Interviewer: The binder covers a helical patch and a neighbouring strand on a muconolactone delta-isomerase family protein from Flammeovirgaceae.

The target's sequence is MNYYMVDINLHREQSQNFKELIPKQKSFFHRLMHEGKILDYALSLDKSKIWISFSARSEKEVSDIISKFPLIDFFEVDVHPLAFQNRMNVLIPKVSLN

The starting minibinder, of 85 residues, is MPSREEIRRKANEEEGRQALAPLLIRIKMENRLTRDPEILRIIRELERLAREKDRLGLYEYMVKNEPYFPKNEDLFRDLYEVVNR

The two are predicted to dock like this:
């Protein structure tokens, strides 16, 4: 398994088509998180940028997945292979009580 | 042989857009660290055409510059087939 940081510039529109695709894109992200392909993602405060942590077997898998995004026509995408990715451990309250 | 207008229509359809997008992503990813000024110039023009949603222009410029991106033969073939059928 390899890790990738995906950097997206989102070109927002006021069109009904764009607005209708937003929930489909969110569903697509959720499905990918359930499958373990997306580890997390974040949206900038001004809603113009998205950062996505991917876990995939290859660069081809990442590009194939991204190309099927409902909002792909509104995304400008850069993909960065990662040497490593550290994540915060989840603290379990029972462990903390000792 | 499809006309240029037929190629524009195919490139703007969903299947054409879905053939163009992975190729652009792969080209940019594979050349992320390049310092070759010619490759950098080509990639900047590809990005401009994509940003402007000029999909005919994007297709034509990709085909013109295919020799610079030999690792993507499979995706170029897919793009050719979609746009020229």
């Amino acid at each position: 398994m390899n890790y990738y940081m995906v950097d997206i510039n989102l070109h927002r529109e006021q069109s009904q088509n764009f607005k209708e695709l937003i929930p489909k894109q969110k569903s697509f992200f959720h499905r990918l998180m359930h499958e373990g392909k997306i580890l997390d993602y974040a949206l900038s405060l001004d809603k113009s940028k998205i950062w996505i942590s991917f876990s995939a077997r290859s660069e081809k898998e990442v590009s194939d997945i991204i190309s099927k995004f409902p909002l792909i026509d509104f995304f400008e995408v850069d993909v960065h292979p990662l040497a490593f990715q550290n994540r915060m451990n989840v603290l379990i309250p029972k462990v903390s009580l000792n | 042989m499809p006309s240029r207008e037929e190629i524009r229509r195919k490139a703007n359809e969903e299947e054409g857009r879905q053939a163009l997008a992975p190729l652009l992503i792969r080209i940019k990813m594979e050349n992320r660290l390049t310092r070759d000024p010619e490759i950098l110039r080509i990639i900047r023009e590809l990005e401009r055409l994509a940003r402007e949603k000029d999909r005919l222009g994007l297709y034509e410029y990709m085909v013109k510059n295919e020799p610079y991106f030999p690792k993507n033969e499979d995706l170029f073939r897919d793009l050719y087939e979609v746009v020229n059928r």

How do they meet?

Designer: The binder's second helix lies across the target's S63, I66, S67 and I72 and reaches the strand around V77, with salt bridges to acidic residues nearby. All structures and binding effects here are calculated and would need checking by experiment. Each trial mutates the reference, the best binder so far.

Interviewer: The first trial combines M29K and K53Y. M29, in helix 2, touches the target's E59 and V79, and the loop residue K53 pairs with its E13.

Designer: Computed binding drops sharply, and no reliable complex emerges. Putting a charge beside V79 or removing the salt bridge could be responsible.

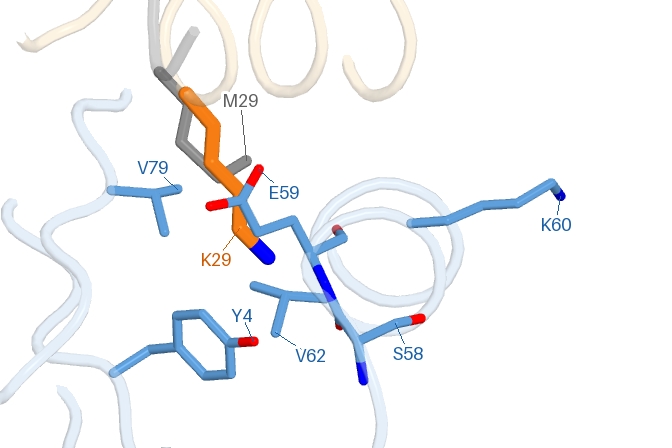
M29K overlaid on the earlier pose near target E59 and V79, with the old side chain gray, the new one orange and target residues blue. In every panel, a dashed line is a polar contact in that particular model; a bond that most other predictions lack is treated as absent in the text.

Interviewer: What about I7R with P22N? I7, in helix 1, has no lasting target contact, while P22, in helix 2, rests against the target's S67.

Designer: Predicted binding is much stronger, and this becomes the reference. N22 hydrogen-bonds to the target's S63 and D64, and the binder's Q18 and A21 gain contacts. Asparagine plausibly suits this polar patch, and removing proline may relax the helix. R7 makes no steady contact, though its contribution isn't tested separately.

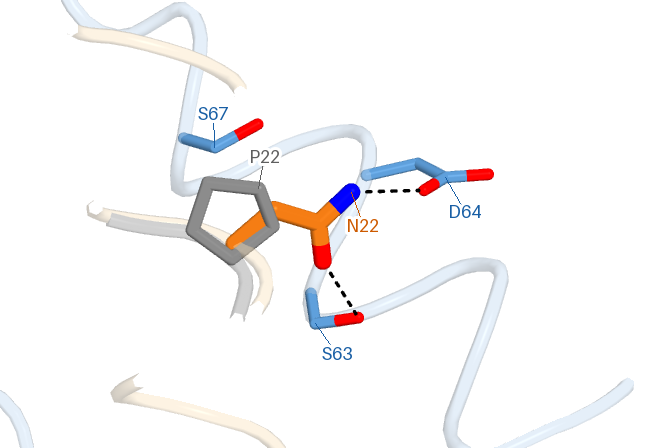
P22N beside target S63, D64 and S67.

Interviewer: Next, N22H and K53Q change the residue bonded to the target's S63 and D64 and the one paired with its E13.

Designer: The variant underperforms badly in silico. H22 keeps the hydrogen bond to S63 but loses the one to D64, and Q53 trades the salt bridge for a bond to the target's D73 backbone. Either loss could matter.

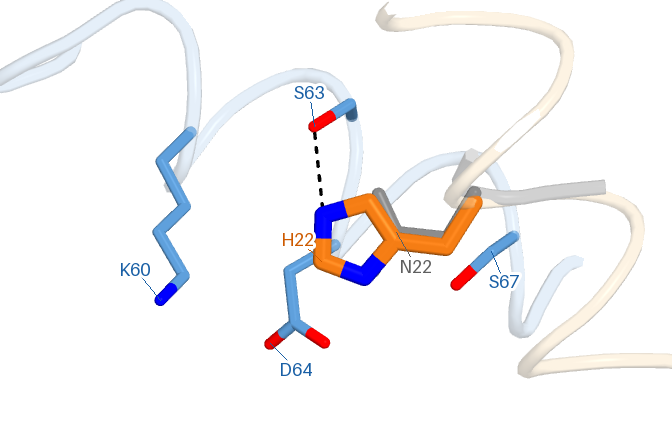
N22H with target S63, D64 and S67.

Interviewer: And K28R? In helix 2, K28 hydrogen-bonds to the target's V77 backbone and forms a salt bridge with its D78.

Designer: It is predicted to bind far more weakly. R28 merely leans against D78, with both polar interactions gone, and the binder's K53 bridge disappears too. The charge is unchanged, so lysine's reach and compact tip probably fit this strand better.

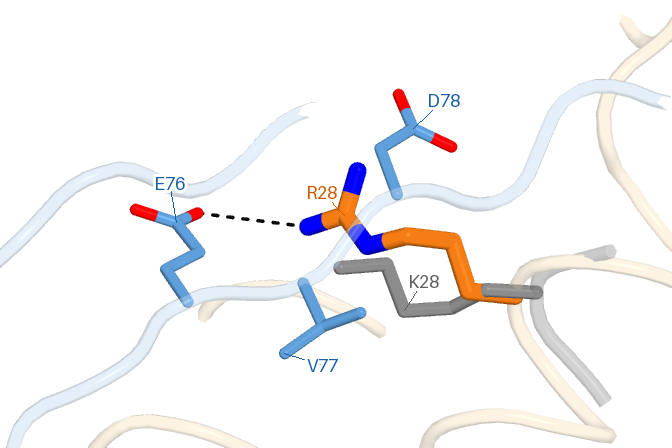
K28R beside target E76, V77 and D78.

Interviewer: K28P changes that same lysine, together with R55N in helix 4, where arginine pairs with the target's D73.

Designer: Computed binding goes down steeply, with no dependable placement of the binder. Both mutations remove a positive partner for an aspartate, and proline may also distort helix 2.

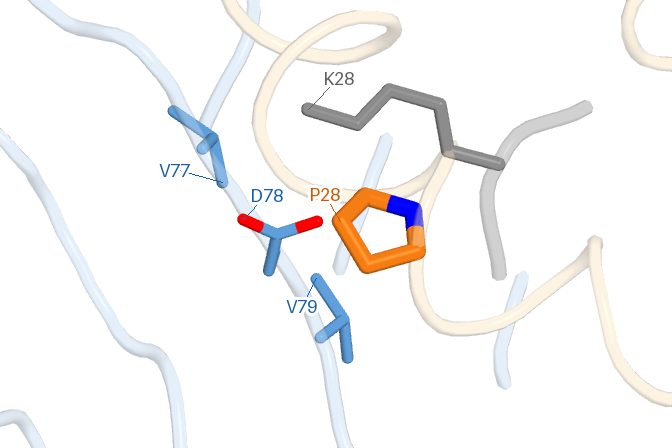
K28P superimposed on the earlier pose beside target V77, D78 and V79.

Interviewer: How about N22Q with K28E, at the positions bonding to the target's S63 and D64 and to its V77 and D78?

Designer: Predicted binding is far weaker, and the pose is uncertain. Glutamate would probably repel D78 and cannot donate lysine's hydrogen bond. The longer amide at 22 can't be judged separately.

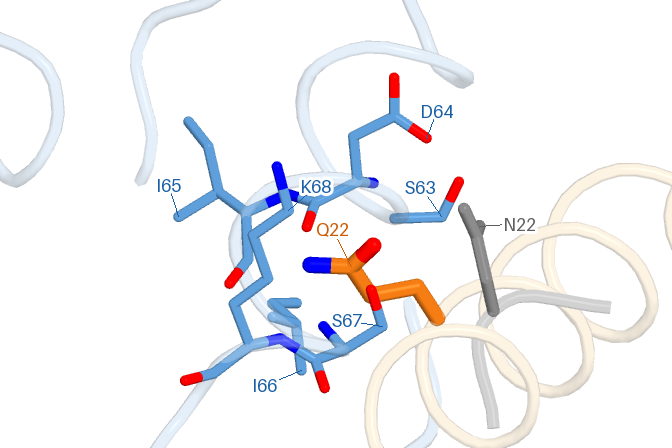
N22Q overlaid on the earlier pose near target S63, D64 and S67.

Interviewer: Then comes M29Q. In the current reference, the methionine touches the target's E59, V79 and P81.

Designer: That underperforms by a wide margin in silico. Q29 still meets E59 and V79 but loses P81. The two side chains are similar in size, so this spot likely prefers a nonpolar one.

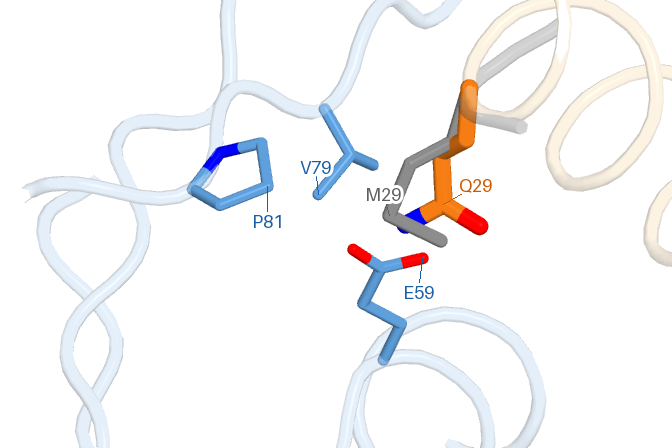
M29Q among target E59, V79 and P81.

Interviewer: What of R32K and R51L? The loop residue R32 lies against the target's P81, and R51, in helix 3, pairs with its E76.

Designer: Computed binding falls a long way. K32 shifts to the target's D78, V79 backbone and H80, while the binder's K28 loses its bridge to D78. L51 has no steady contact. The new contacts apparently don't make up for those lost.

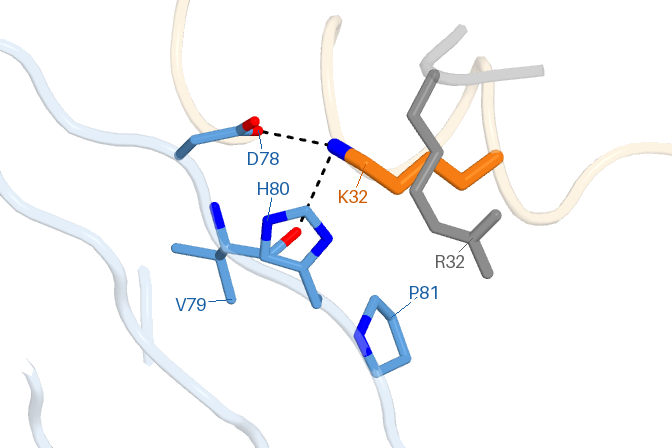
R32K along target D78, V79, H80 and P81.

Interviewer: The next trial pairs I25Y with M29W. I25, in helix 2, nestles against the target's S63, I66 and V77, and M29 against its E59, V79 and P81.

Designer: It is predicted to bind much more weakly, without a credible docked arrangement. Large rings on successive helical turns may crowd the interface.

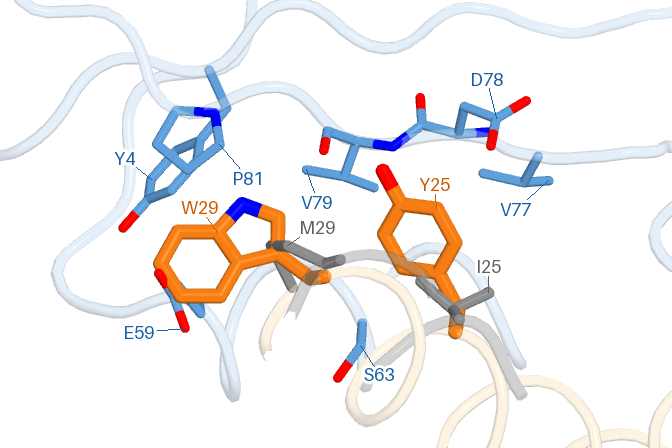
I25Y and M29W laid onto the earlier pose near target S63, V77, V79 and P81.

Interviewer: And E30L with L75H? E30, in helix 2, sits near the target's similarly charged E59, and L75, in helix 5, just grazes its K60.

Designer: Predicted binding is much weaker. Neither new residue holds a target contact, and the binder's K53 and R55 lose their salt bridges. That may outweigh any relief from repulsion, though the contacts don't show why the bridges go.

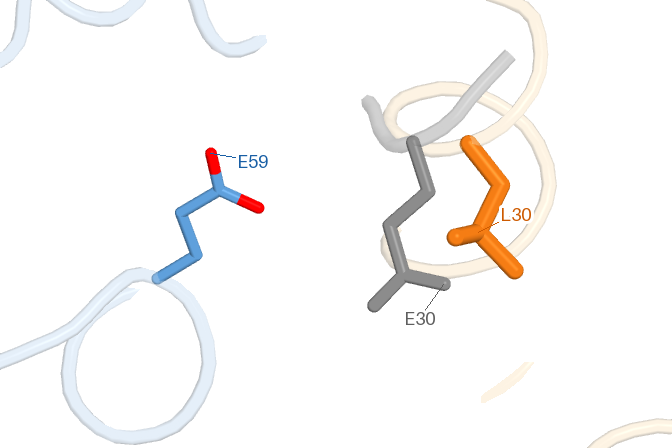
E30L near target E59.

Interviewer: R17V and R26N both fall in helix 2. R17 pairs with the target's D73, and R26 lies along its K60 and S63.

Designer: The pair strongly underperforms in silico, and the binder finds no convincing position. Valine cannot form the salt bridge and asparagine has less reach, so either might contribute.

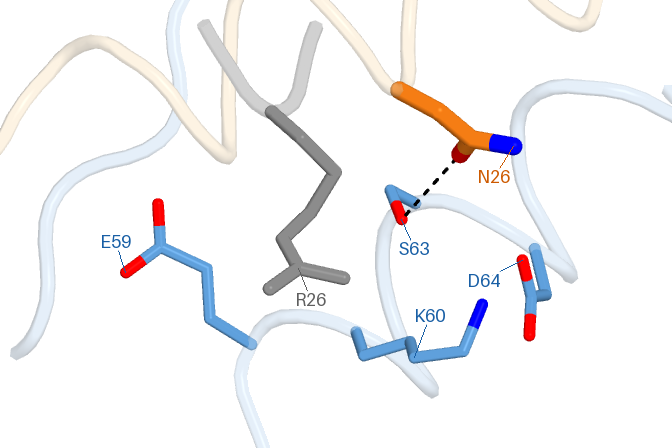
R26N near target K60 and S63.

Interviewer: What happens with E15P? This helix 2 glutamate has no stable contact with the target.

Designer: Computed binding goes up, and the mutation is carried into a new reference. P15 makes no steady contact either, and the binder's Q18 loses touch with the target's S67, so contacts don't explain the gain. Proline might stiffen the local backbone, or removing a negative charge might suit this acidic surface.

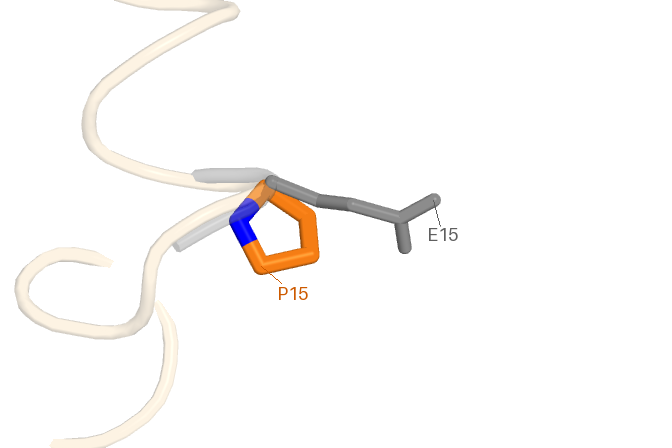
E15P, with no target residue close enough to draw.

Interviewer: Now R32I and R55Y, replacing the arginines that meet the target's P81 and D73.

Designer: Predicted binding weakens greatly, leaving no trustworthy pose. Both mutations remove positive charge facing an acidic target surface, which may be the cause.

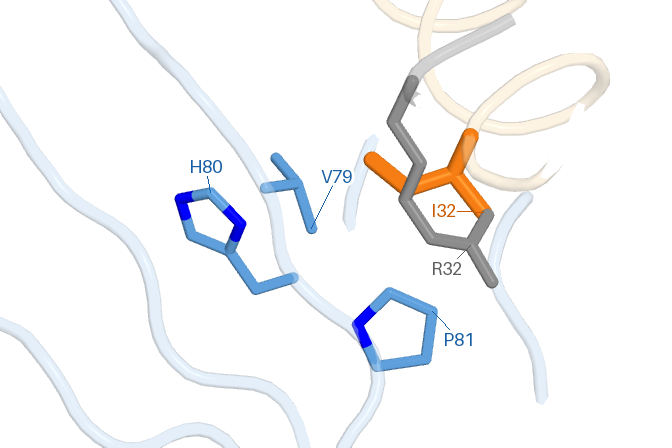
R32I beside target V79, H80 and P81.

Interviewer: What about Y61E and E73A, in the binder's helices 4 and 5? Neither original residue keeps a target contact.

Designer: Computed binding is essentially unchanged, so the reference stays. The replacements make no steady contact either, which probably explains the tolerance.

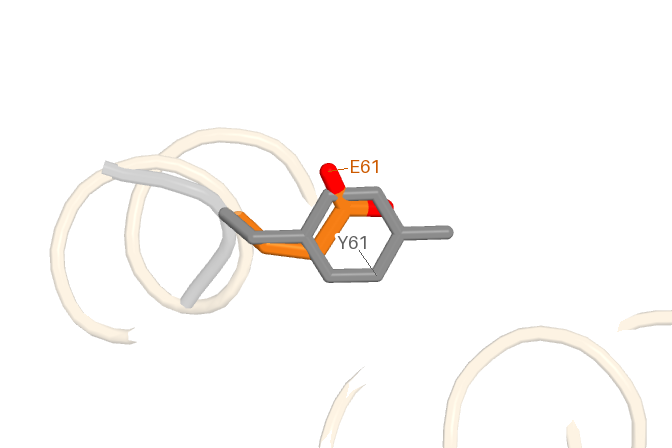
Y61E, with no target residue within drawing range.

Interviewer: Next are Q18S and M29F. Q18 touches the target's K68, and M29 now touches its E59 and V79.

Designer: This variant is predicted to bind more weakly. S18 hydrogen-bonds to the target's S67 instead, and F29 adds P81, so new contacts don't guarantee a gain. Losing K68 or fitting a rigid ring could be the cost.

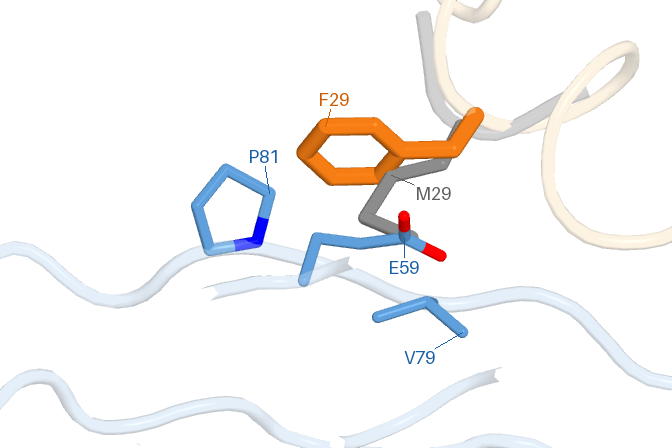
M29F against target E59, V79 and P81.

Interviewer: And N22L alone, where asparagine bonds to the target's S63 and D64?

Designer: Computed binding goes down. L22 still touches the target's S63 and S67, but its side chain cannot hydrogen-bond. With similar bulk in place, the polar bonds seem to be what is missing.

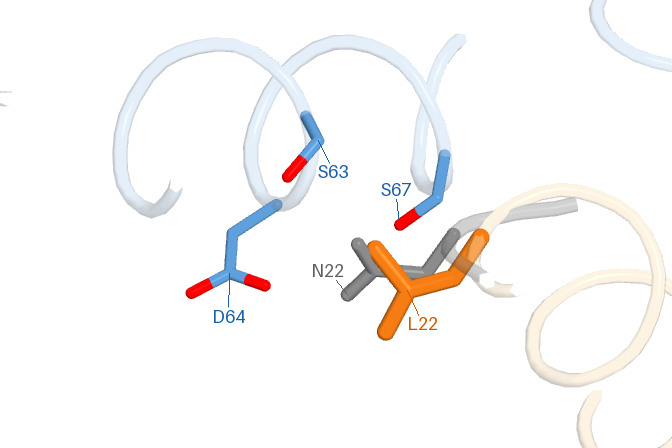
N22L facing target S63, D64 and S67.

Interviewer: How does R32N fare, changing the arginine against the target's P81?

Designer: It underperforms heavily in silico. N32 hydrogen-bonds to the target's D78 and V79 backbone, while the binder's N22 loses its bond to D64. The shorter, neutral side chain may shift how helix 2 sits.

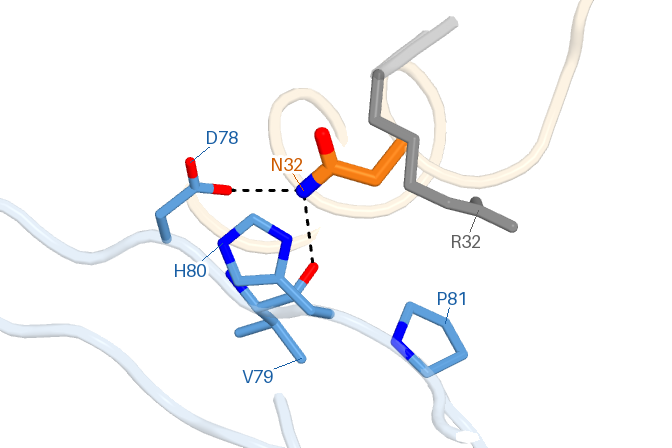
R32N next to target D78, V79 and P81.

Interviewer: And R26N with R32L, where the arginines contact the target's K60 and S63, and its P81?

Designer: Predicted binding is far weaker, and the complex can't be placed with confidence. Lost length and charge may matter at either position.

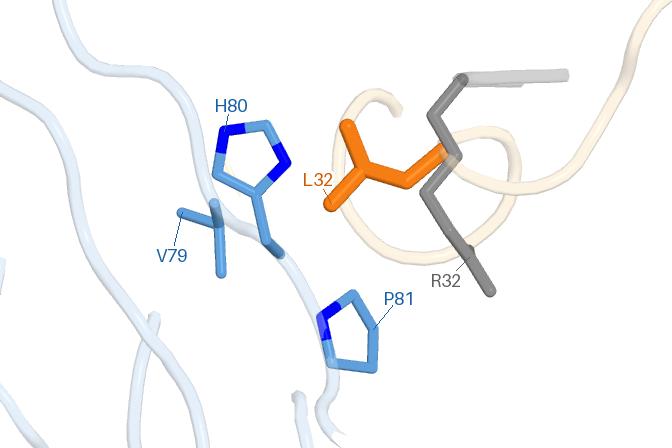
R32L near target V79, H80 and P81.

Interviewer: Which design comes out best overall?

Designer: The one carrying I7R, P22N and E15P, which is predicted to bind far more tightly than the start, with a confidently modelled interface.

Its sequence is MPSREERRRKANEEPGRQALANLLIRIKMENRLTRDPEILRIIRELERLAREKDRLGLYEYMVKNEPYFPKNEDLFRDLYEVVNR

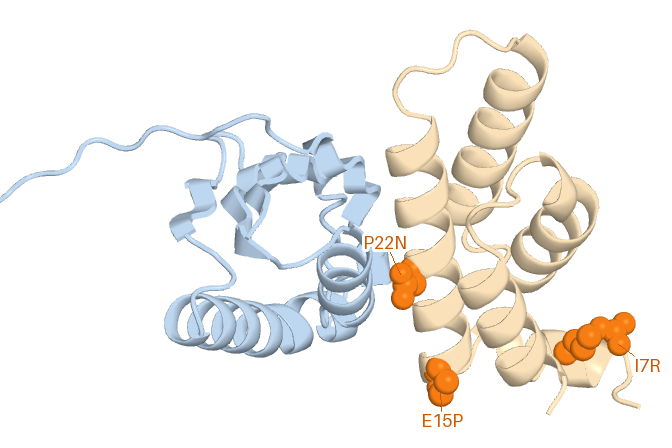
The final complex, with the target pale blue, the binder pale orange and side chains that differ from the start as orange spheres.

Interviewer: So what does this target want from a binder?

Designer: The predictions favor an interface carried by helix 2, with asparagine at 22 bonding to the target's S63 and D64, lysine at 28 engaging its V77 backbone and D78, and flexible, nonpolar methionine at 29 against its V79. They also favor the loop's arginine at 32 over P81 and, away from the contacts, proline at 15.

Changed only in pairs, and so less certain, are the binder's I25 against the target's I66 and V77, R26 along its K60 and S63, R17 and R55 at its D73, and K53 at its E13. The predictions lean toward keeping these. They argue against large rings at 25 and 29 together, polar residues at 29, stripping positive charge from the interface, and assuming that lysine and arginine are interchangeable.